Researcher: A tryptophan sits beside a pair of glycines on a loop of our target, the Immunity protein 63 domain-containing protein from an Anaerolineales bacterium. Our minibinder has 72 residues and three helices.

Target: MNLDELKQRLHDAGCNTGNYHIGEPWVVSDVYCLAKRNGRFYFFYTERGQDSPPEKIFDNEAEACQYYYDFVMNIRHNHLVGFYQSANSLQRHAAFLEKHGIATTYDKIPYGGWHDPRYRLFVEGMAIFTVRQLLPNLPLNDQSELPHAD

Starting binder: MTKEELKKLLEEFYKLRRKYKRNRHNMSDKEKKKAIVKLFELARKVAKESEEEAVRKSIMELAKEIIFFDIQ

Backbone model:
């Protein structure tokens, strides 16, 4: 496996792009990266342009790519698809997705305190591709209109 | 609340936020929820007690950023 194949496989598996980065981390933060530098492959964490000392260094591309693939595939890839003030909106949008065979999870956040919560709606992994086909304007909110179920 | 107590709340907030950002990949849903709830509790306490408007606004924005890490 080379870097291009690695990138394609992680994408096709429905990995959240917030959980991995291949290449120099010029425009990303708070993620573990795999980067090729002077013929070697470096696995490291980046935070606001500050790279950690590498946790792993590889001379072999296939080994580096397999290590990083296994690392990323061990992460849970939740995708935020809805953000609501209303529990009713959450329920309606979750029911729509569930009706289309898409499993959902959710949580409740005390955003302005427990009297002013927010609800987050998630789908897992590859389900994001189906959600994007059904609902092109993500994330959903209380104002979002759902297409009619046929 | 004293200035020293407020400083300790700020330090606790920044430590927890940094830990969350770095470790979230290996956290369970229960662990993530606990961390997010605590971050918002700390942020609201700082925002209530700080005399500086810039601190009040920035602390809540830093807590809110955590919510959207999974948008991709």
């Amino acid at each position: 496996m080379n870097l291009d194949e690695l990138k394609q496989r992680l994408h096709d598996a429905g990995c959240n792009t917030g959980n991995y980065h291949i290449g120099e981390p010029w425009v990303v933060s708070d993620v573990y990266c795999l980067a090729k530098r002077n013929g070697r492959f470096y696995f490291f964490y980046t935070e606001r342009g500050q790279d950690s000392p590498p946790e792993k260094i590889f001379d072999n591309e296939a080994e580096a790519c397999q290590y990083y693939y296994d690392f990323v595939m061990n992460i849970r890839h939740n995708h935020l698809v809805g953000f609501y003030q209303s529990a009713n909106s959450l329920q309606r949008h979750a029911a729509f997705l569930e009706k289309h065979g898409i499993a959902t999870t959710y949580d409740k956040i005390p955003y302005g305190g427990w009297h002013d919560p927010r609800y987050r709606l998630f789908v897992e992994g590859m389900a994001i591709f189906t959600v994007r086909q059904l609902l092109p304007n993500l994330p959903l909110n209380d104002q979002s209109e759902l297409p009619h179920a046929d | 609340m004293t200035k020293e107590e407020l400083k300790k709340l700020l330090e606790e907030f920044y430590k927890l936020r940094r830990k969350y950002k770095r470790n979230r990949h290996n956290m369970s849903d229960k662990e993530k929820k606990k961390a997010i709830v605590k971050l918002f509790e700390l942020a609201r306490k700082v925002a209530k007690e700080s005399e500086e408007e810039a601190v009040r606004k920035s602390i809540m924005e830093l807590a809110k950023e955590i919510i959207f890490f999974d948008i991709q």

Modeller: Every structure and outcome here comes from prediction, with nothing measured. The binder's first helix faces target D30, Y45 and E47. Its second and third meet the target segment from I109 to that tryptophan, W114, and its tail lies along target L80.

Researcher: Take R18M/D70A. Binder R18 forms a salt bridge with target E47, while tail residue D70 makes backbone hydrogen bonds to target N16 and L80 and rests on F122.

Modeller: The pair is strongly disfavored by the calculation, and no reliable pose emerges. Losing either charged side chain could be responsible.

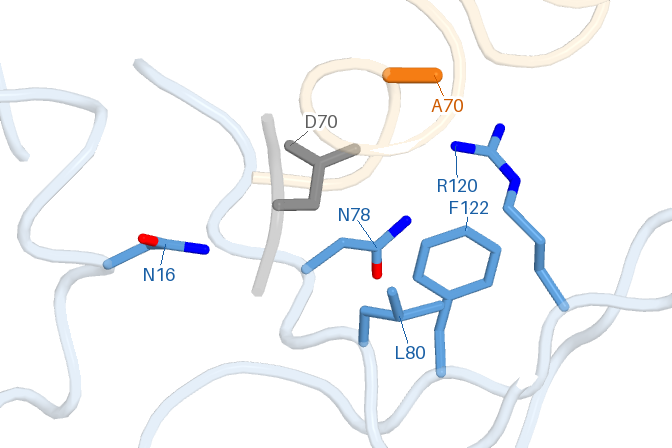
D70A laid onto the earlier design's pose near target N16, L80 and F122, with the old side chain gray, the new one orange and target residues blue. Dashes in these pictures mark polar contacts in a single prediction; the text follows the consensus of the predictions, so the two can differ.

Researcher: What about R22N? That first-helix arginine lies against target Y45.

Modeller: It ranks far worse, and the binder's placement becomes uncertain. Asparagine may lack the reach and charge this spot needs.

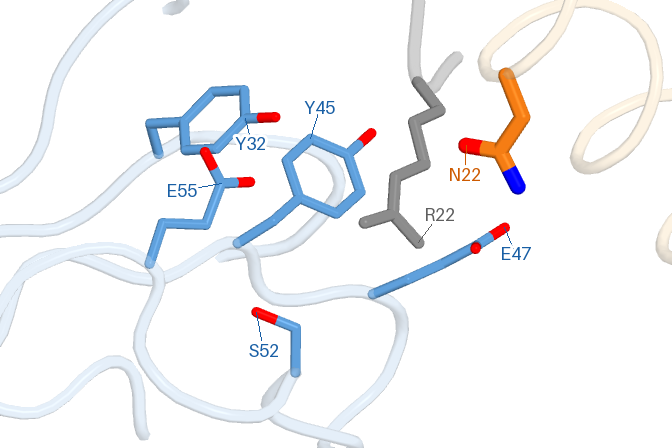
R22N near target Y32, Y45 and E55.

Researcher: Binder R24, also in the first helix, hydrogen bonds to the backbone of target G18 and D30. How does R24A fare?

Modeller: It is much less likely to bind, by the model, with no dependable pose. A methyl group cannot make those bonds, which probably explains the loss.

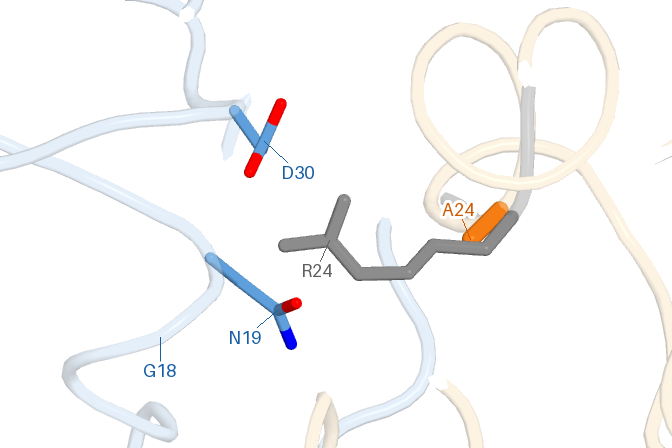
R24A near target G18, N19 and D30.

Researcher: And R24K, with lysine facing that same target backbone?

Modeller: The modelled interaction gets much weaker, again without a settled pose. Positive charge alone seems insufficient. Arginine's flat guanidinium group can bridge backbone oxygens in ways that lysine's amine cannot.

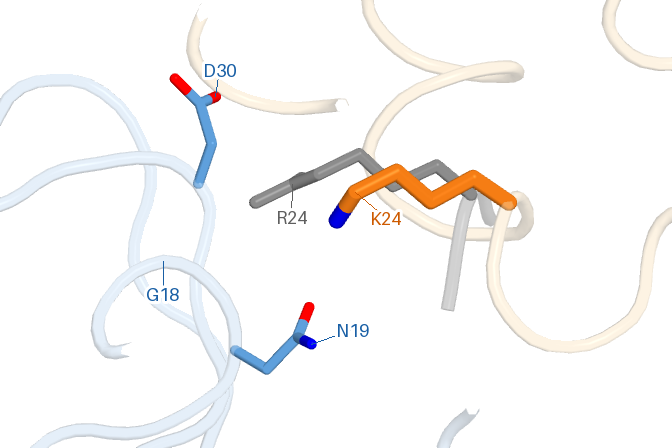
R24K near target G18, N19 and D30.

Researcher: R24T/D70E changes both that arginine and the tail aspartate beside target N16 and L80. What happens?

Modeller: This is predicted to be strongly deleterious and gives no trustworthy pose. Losing R24 could account for it all, so we learn little about glutamate. The starting binder remains the parent sequence, our best so far.

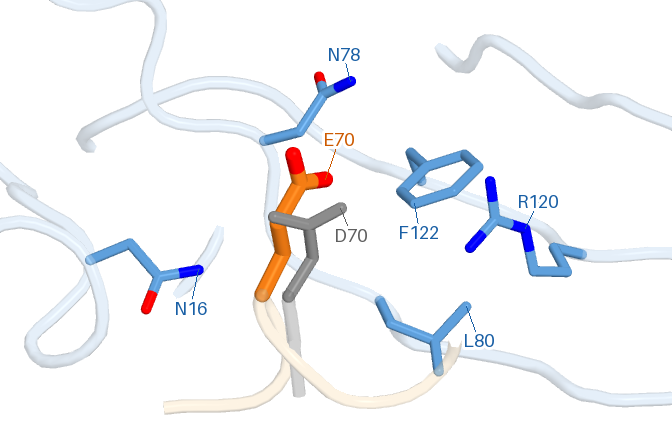
D70E near target N16, L80 and F122.

Researcher: In the second helix, binder K33 only grazes target K108. What does K33Q do?

Modeller: It ranks better and becomes the parent sequence. Q33 hydrogen bonds to the backbone of target K108, although binder K21 loses its salt bridge to target E47. A neutral amide plausibly suits the spot because it can bond without bringing positive charge near another lysine.

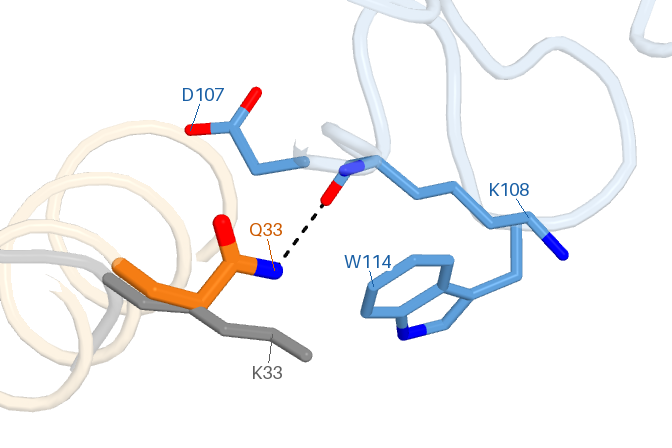
K33Q near target D107, K108 and W114.

Researcher: In this parent sequence, R24 still bonds to the backbone of target G18 and D30. How does R24K do here?

Modeller: The calculation disfavors it, though a pose does form. K24 keeps the bond to target G18 and adds N19, but misses D30. Binder H25 also shifts from target N19 to Y32. Lysine apparently reproduces only part of the arginine's network.

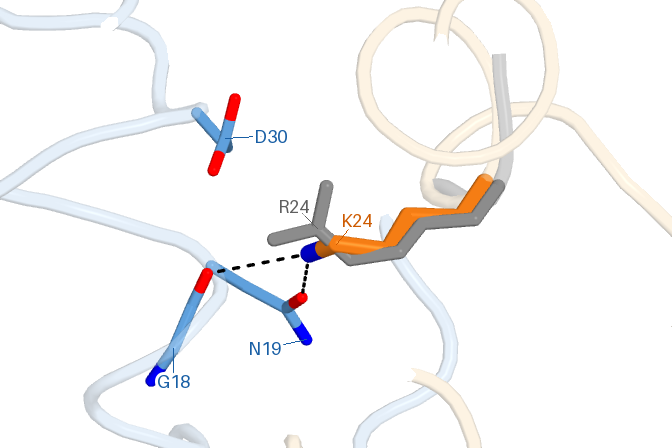
R24K on the Q33 binder, near target G18, N19 and D30.

Researcher: What of R22L, replacing the arginine against target Y45?

Modeller: Predicted binding gets much weaker. Leucine still touches Y45, while binder F40 leaves target I109 and binder K21 regains target E47. Since asparagine also fares badly, covering the tyrosine is probably only part of the job, with arginine's length and charge supplying the rest.

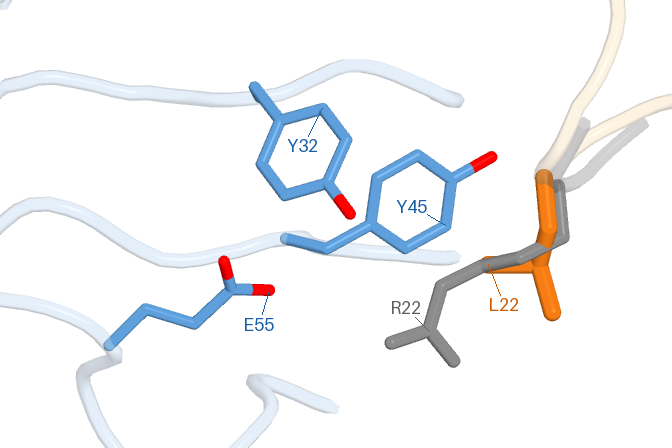
R22L near target Y32, Y45 and E55.

Researcher: Binder I36, in the second helix, presses against target I109. How about I36L?

Modeller: That is predicted to be neutral, so I36 stays. Leucine keeps the contact, though binder K21 loses a backbone hydrogen bond to target Y45. This hydrophobic spot seems to tolerate different branching.

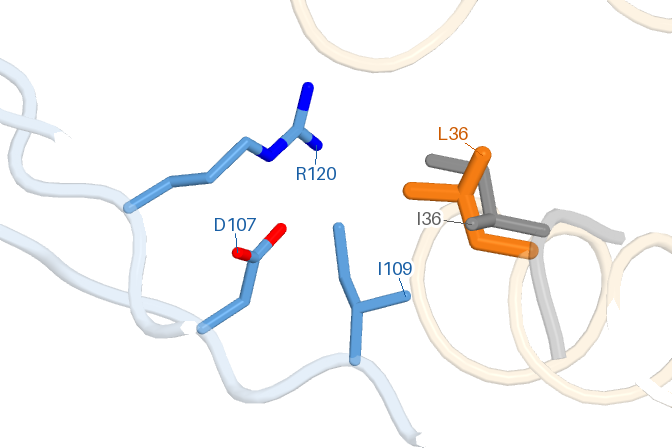
I36L near target D107, I109 and R120.

Researcher: R24Y/I36R puts a ring by the backbone of target G18 and D30, and a charge by target I109. How does it rank?

Modeller: Far worse, with no convincing pose. Tyrosine cannot mimic arginine's bonding, and a charge may sit poorly on isoleucine, but the effects cannot be separated.

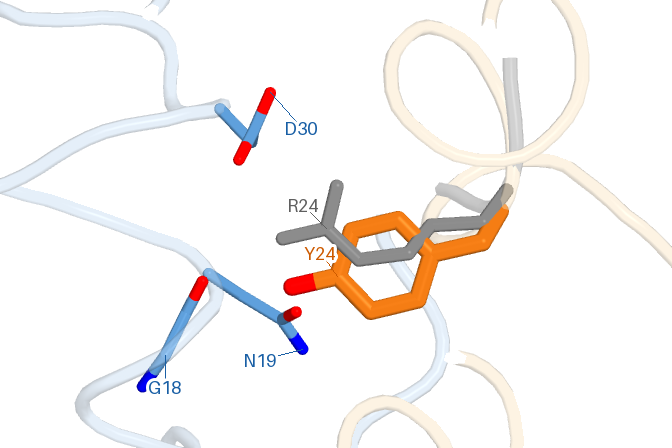
R24Y laid onto the earlier design's pose near target G18, N19 and D30.

Researcher: In the current parent sequence, tail residue I71 touches target P139. What about I71L?

Modeller: It is favored by the calculation and carried forward. L71 also touches P139, and binder H25 loses a hydrogen bond to target N19. The contacts don't explain the gain.

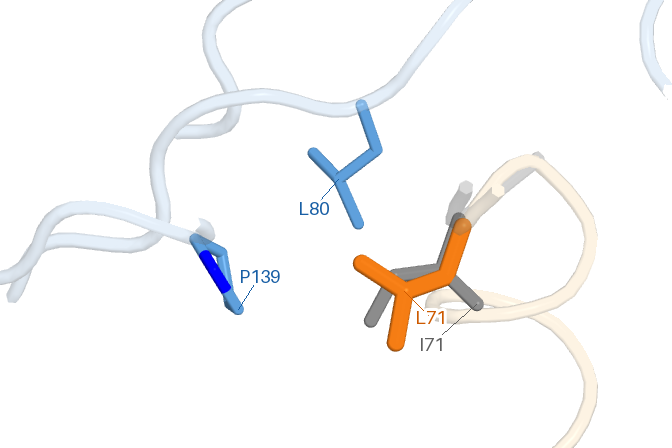
I71L near target L80 and P139.

Researcher: Binder K57, in the third helix, has no lasting contact with the target. Does K57E matter?

Modeller: The design ranks about the same and is not adopted. Glutamate also stays clear of the target, although binder D70 picks up packing on target F122. This position is probably too remote for its charge to count.

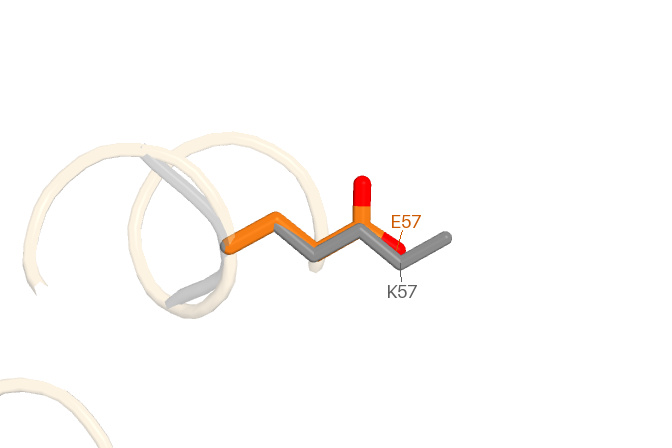
K57E, with no target residue close enough to draw.

Researcher: Consider R18M/I36V. Binder R18 packs and pairs with target E47, and I36 sits on target I109.

Modeller: The modelled interaction gets weaker. M18 makes no sustained contact, V36 only brushes target I109 and R120, and binder F40 leaves I109. Binder K21 takes up target E47, but binder E65 comes near the like-charged target D30. Either the lost R18 salt bridge or looser packing could be the cause.

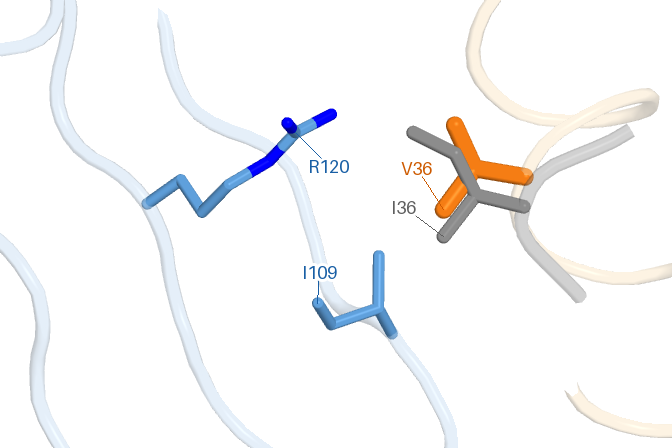
I36V near target I109 and R120.

Researcher: And R24K/V37A? R24 bonds to the backbone of target G18 and D30, and second-helix V37 nestles against target P110 and W114.

Modeller: This design is less likely to bind, by the model. K24 bonds only to target N19, A37 keeps target P110 but loses W114, and binder Q72 lets go of target I128 and R132. R24K is disfavored by itself, so the alanine's share is unclear.

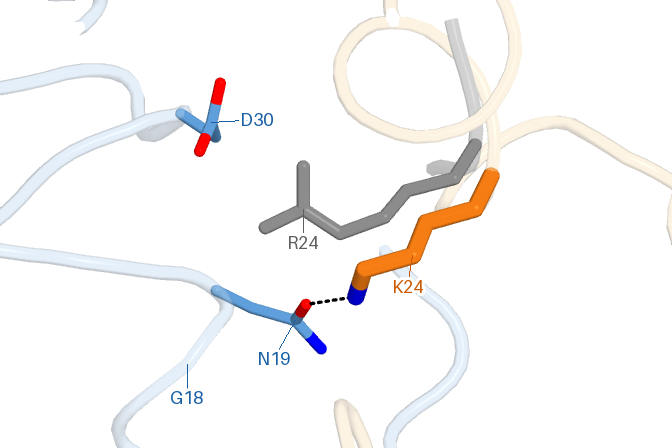
R24K, from the design with V37A, near target G18, N19 and D30.

Researcher: What about I36V/I67A? I36 meets target I109. Third-helix I67 packs against target F83, I109, Y111 and R120, and its backbone hydrogen bonds to R120.

Modeller: The pair is predicted to be beneficial, and both join the parent sequence. V36 holds target I109, while A67 retains just the Y111 packing and the R120 bond. Binder H25 and M27 gain backbone hydrogen bonds to target R76, and binder R24 trades target D30 for N19. Binder F40 and R44 lose packing on target I109 and G112, respectively. Smaller side chains may let the binder settle differently, but neither mutation can be credited alone.

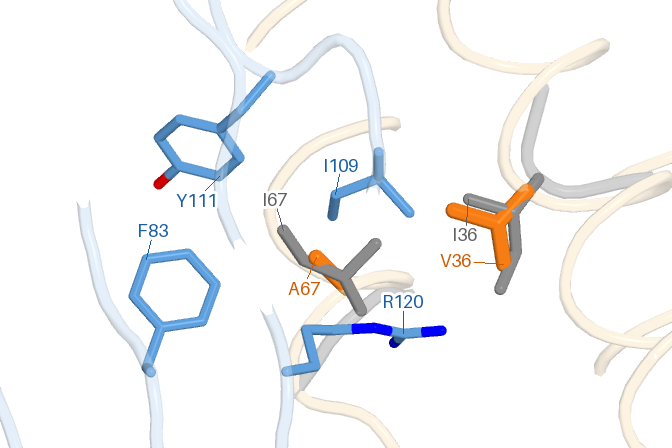
I67A/I36V near target F83, I109, Y111 and R120.

Researcher: In the first helix, binder K21 lies against target D30 and forms a salt bridge with it. What does K21R give?

Modeller: The ranking is essentially unchanged, and lysine stays. Arginine makes the same contacts, suggesting that either long, positive side chain serves.

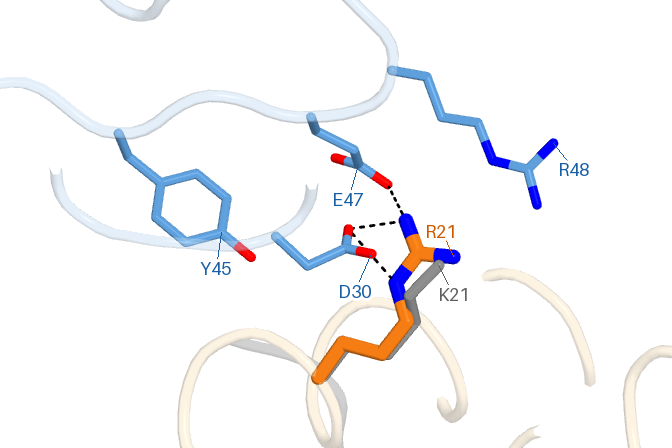
K21R near target D30, Y45, E47 and R48.

Researcher: Take R24L/F40G. R24 now bonds to target N19 and the G18 backbone, and second-helix F40 covers target P110 and Y111.

Modeller: The calculation heavily disfavors it and finds no reliable pose. Leucine's side chain cannot hydrogen bond, while glycine removes the ring and may loosen the helix. Either could suffice.

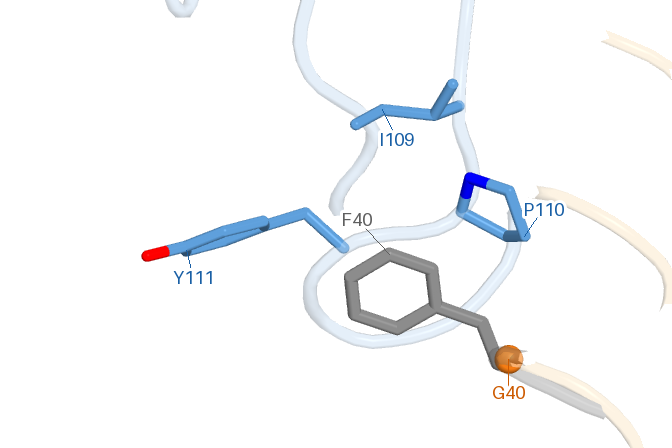
F40G laid onto the earlier design's pose near target I109, P110 and Y111.

Researcher: How does D70I/L71E fare? Binder D70 makes backbone hydrogen bonds to target N16 and L80 and rests on N78, while L71 touches target P139.

Modeller: It ranks worse, so the parent sequence stands. I70 packs against target F122 without those bonds, and E71 merely skims target N16 and N78. Binder R22 loses a salt bridge to target E55, and the new backbone bonds to target R76 vanish, though binder R24 regains target D30 and A67 reaches target F83. Swapping the tail's polar and hydrophobic positions may shift the whole binder.

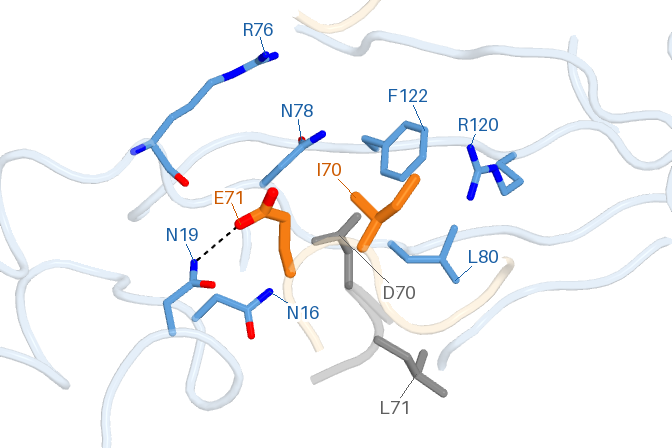
D70I/L71E near target N16, N78, L80 and F122.

Researcher: Which design comes out best overall?

Modeller: The one with K33Q/I36V/I67A/I71L. It ranks far better than the start, and its predicted interface is confident.

Final binder: MTKEELKKLLEEFYKLRRKYKRNRHNMSDKEKQKAVVKLFELARKVAKESEEEAVRKSIMELAKEIAFFDLQ

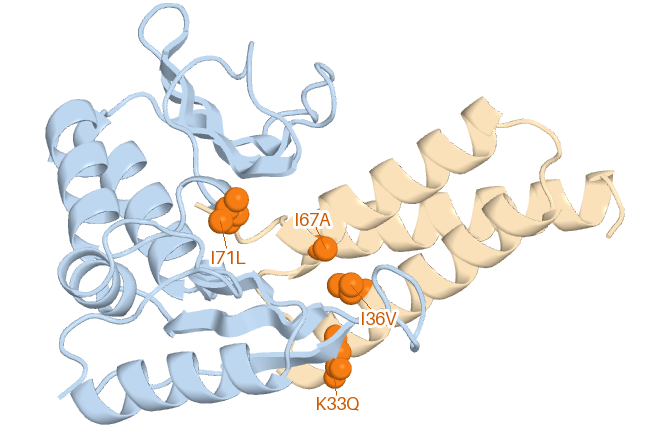
The final complex, with the target pale blue, the binder pale orange and side chains that differ from the start as orange spheres.

Researcher: So what does this target want from a binder?

Modeller: The predictions favor long, positive side chains along the first helix. The clearest cases are arginine at binder position 24, bonding to target G18 and N19, and at 22, which in the final design reaches target Y32, Y45 and E55. Position 21 accepts lysine or arginine against target D30. R18 pairs with target E47, though the evidence for it comes only from double mutations.

Along the target segment from K108 to W114, they favor glutamine at binder position 33, then hydrophobic packing from V36, V37, F40 and A67. More bulk is not always better, since the smaller residues at 36 and 67 are favored together. In the tail, the preferred arrangement is D70 along target L80 and leucine at 71 against target P139.

The predictions argue most firmly against replacing R22 or R24, even with lysine at 24. More tentatively, because these changes never appear alone, avoid a charge at 36 or 71, stripping the side chains at 37 or 40, and replacing D70.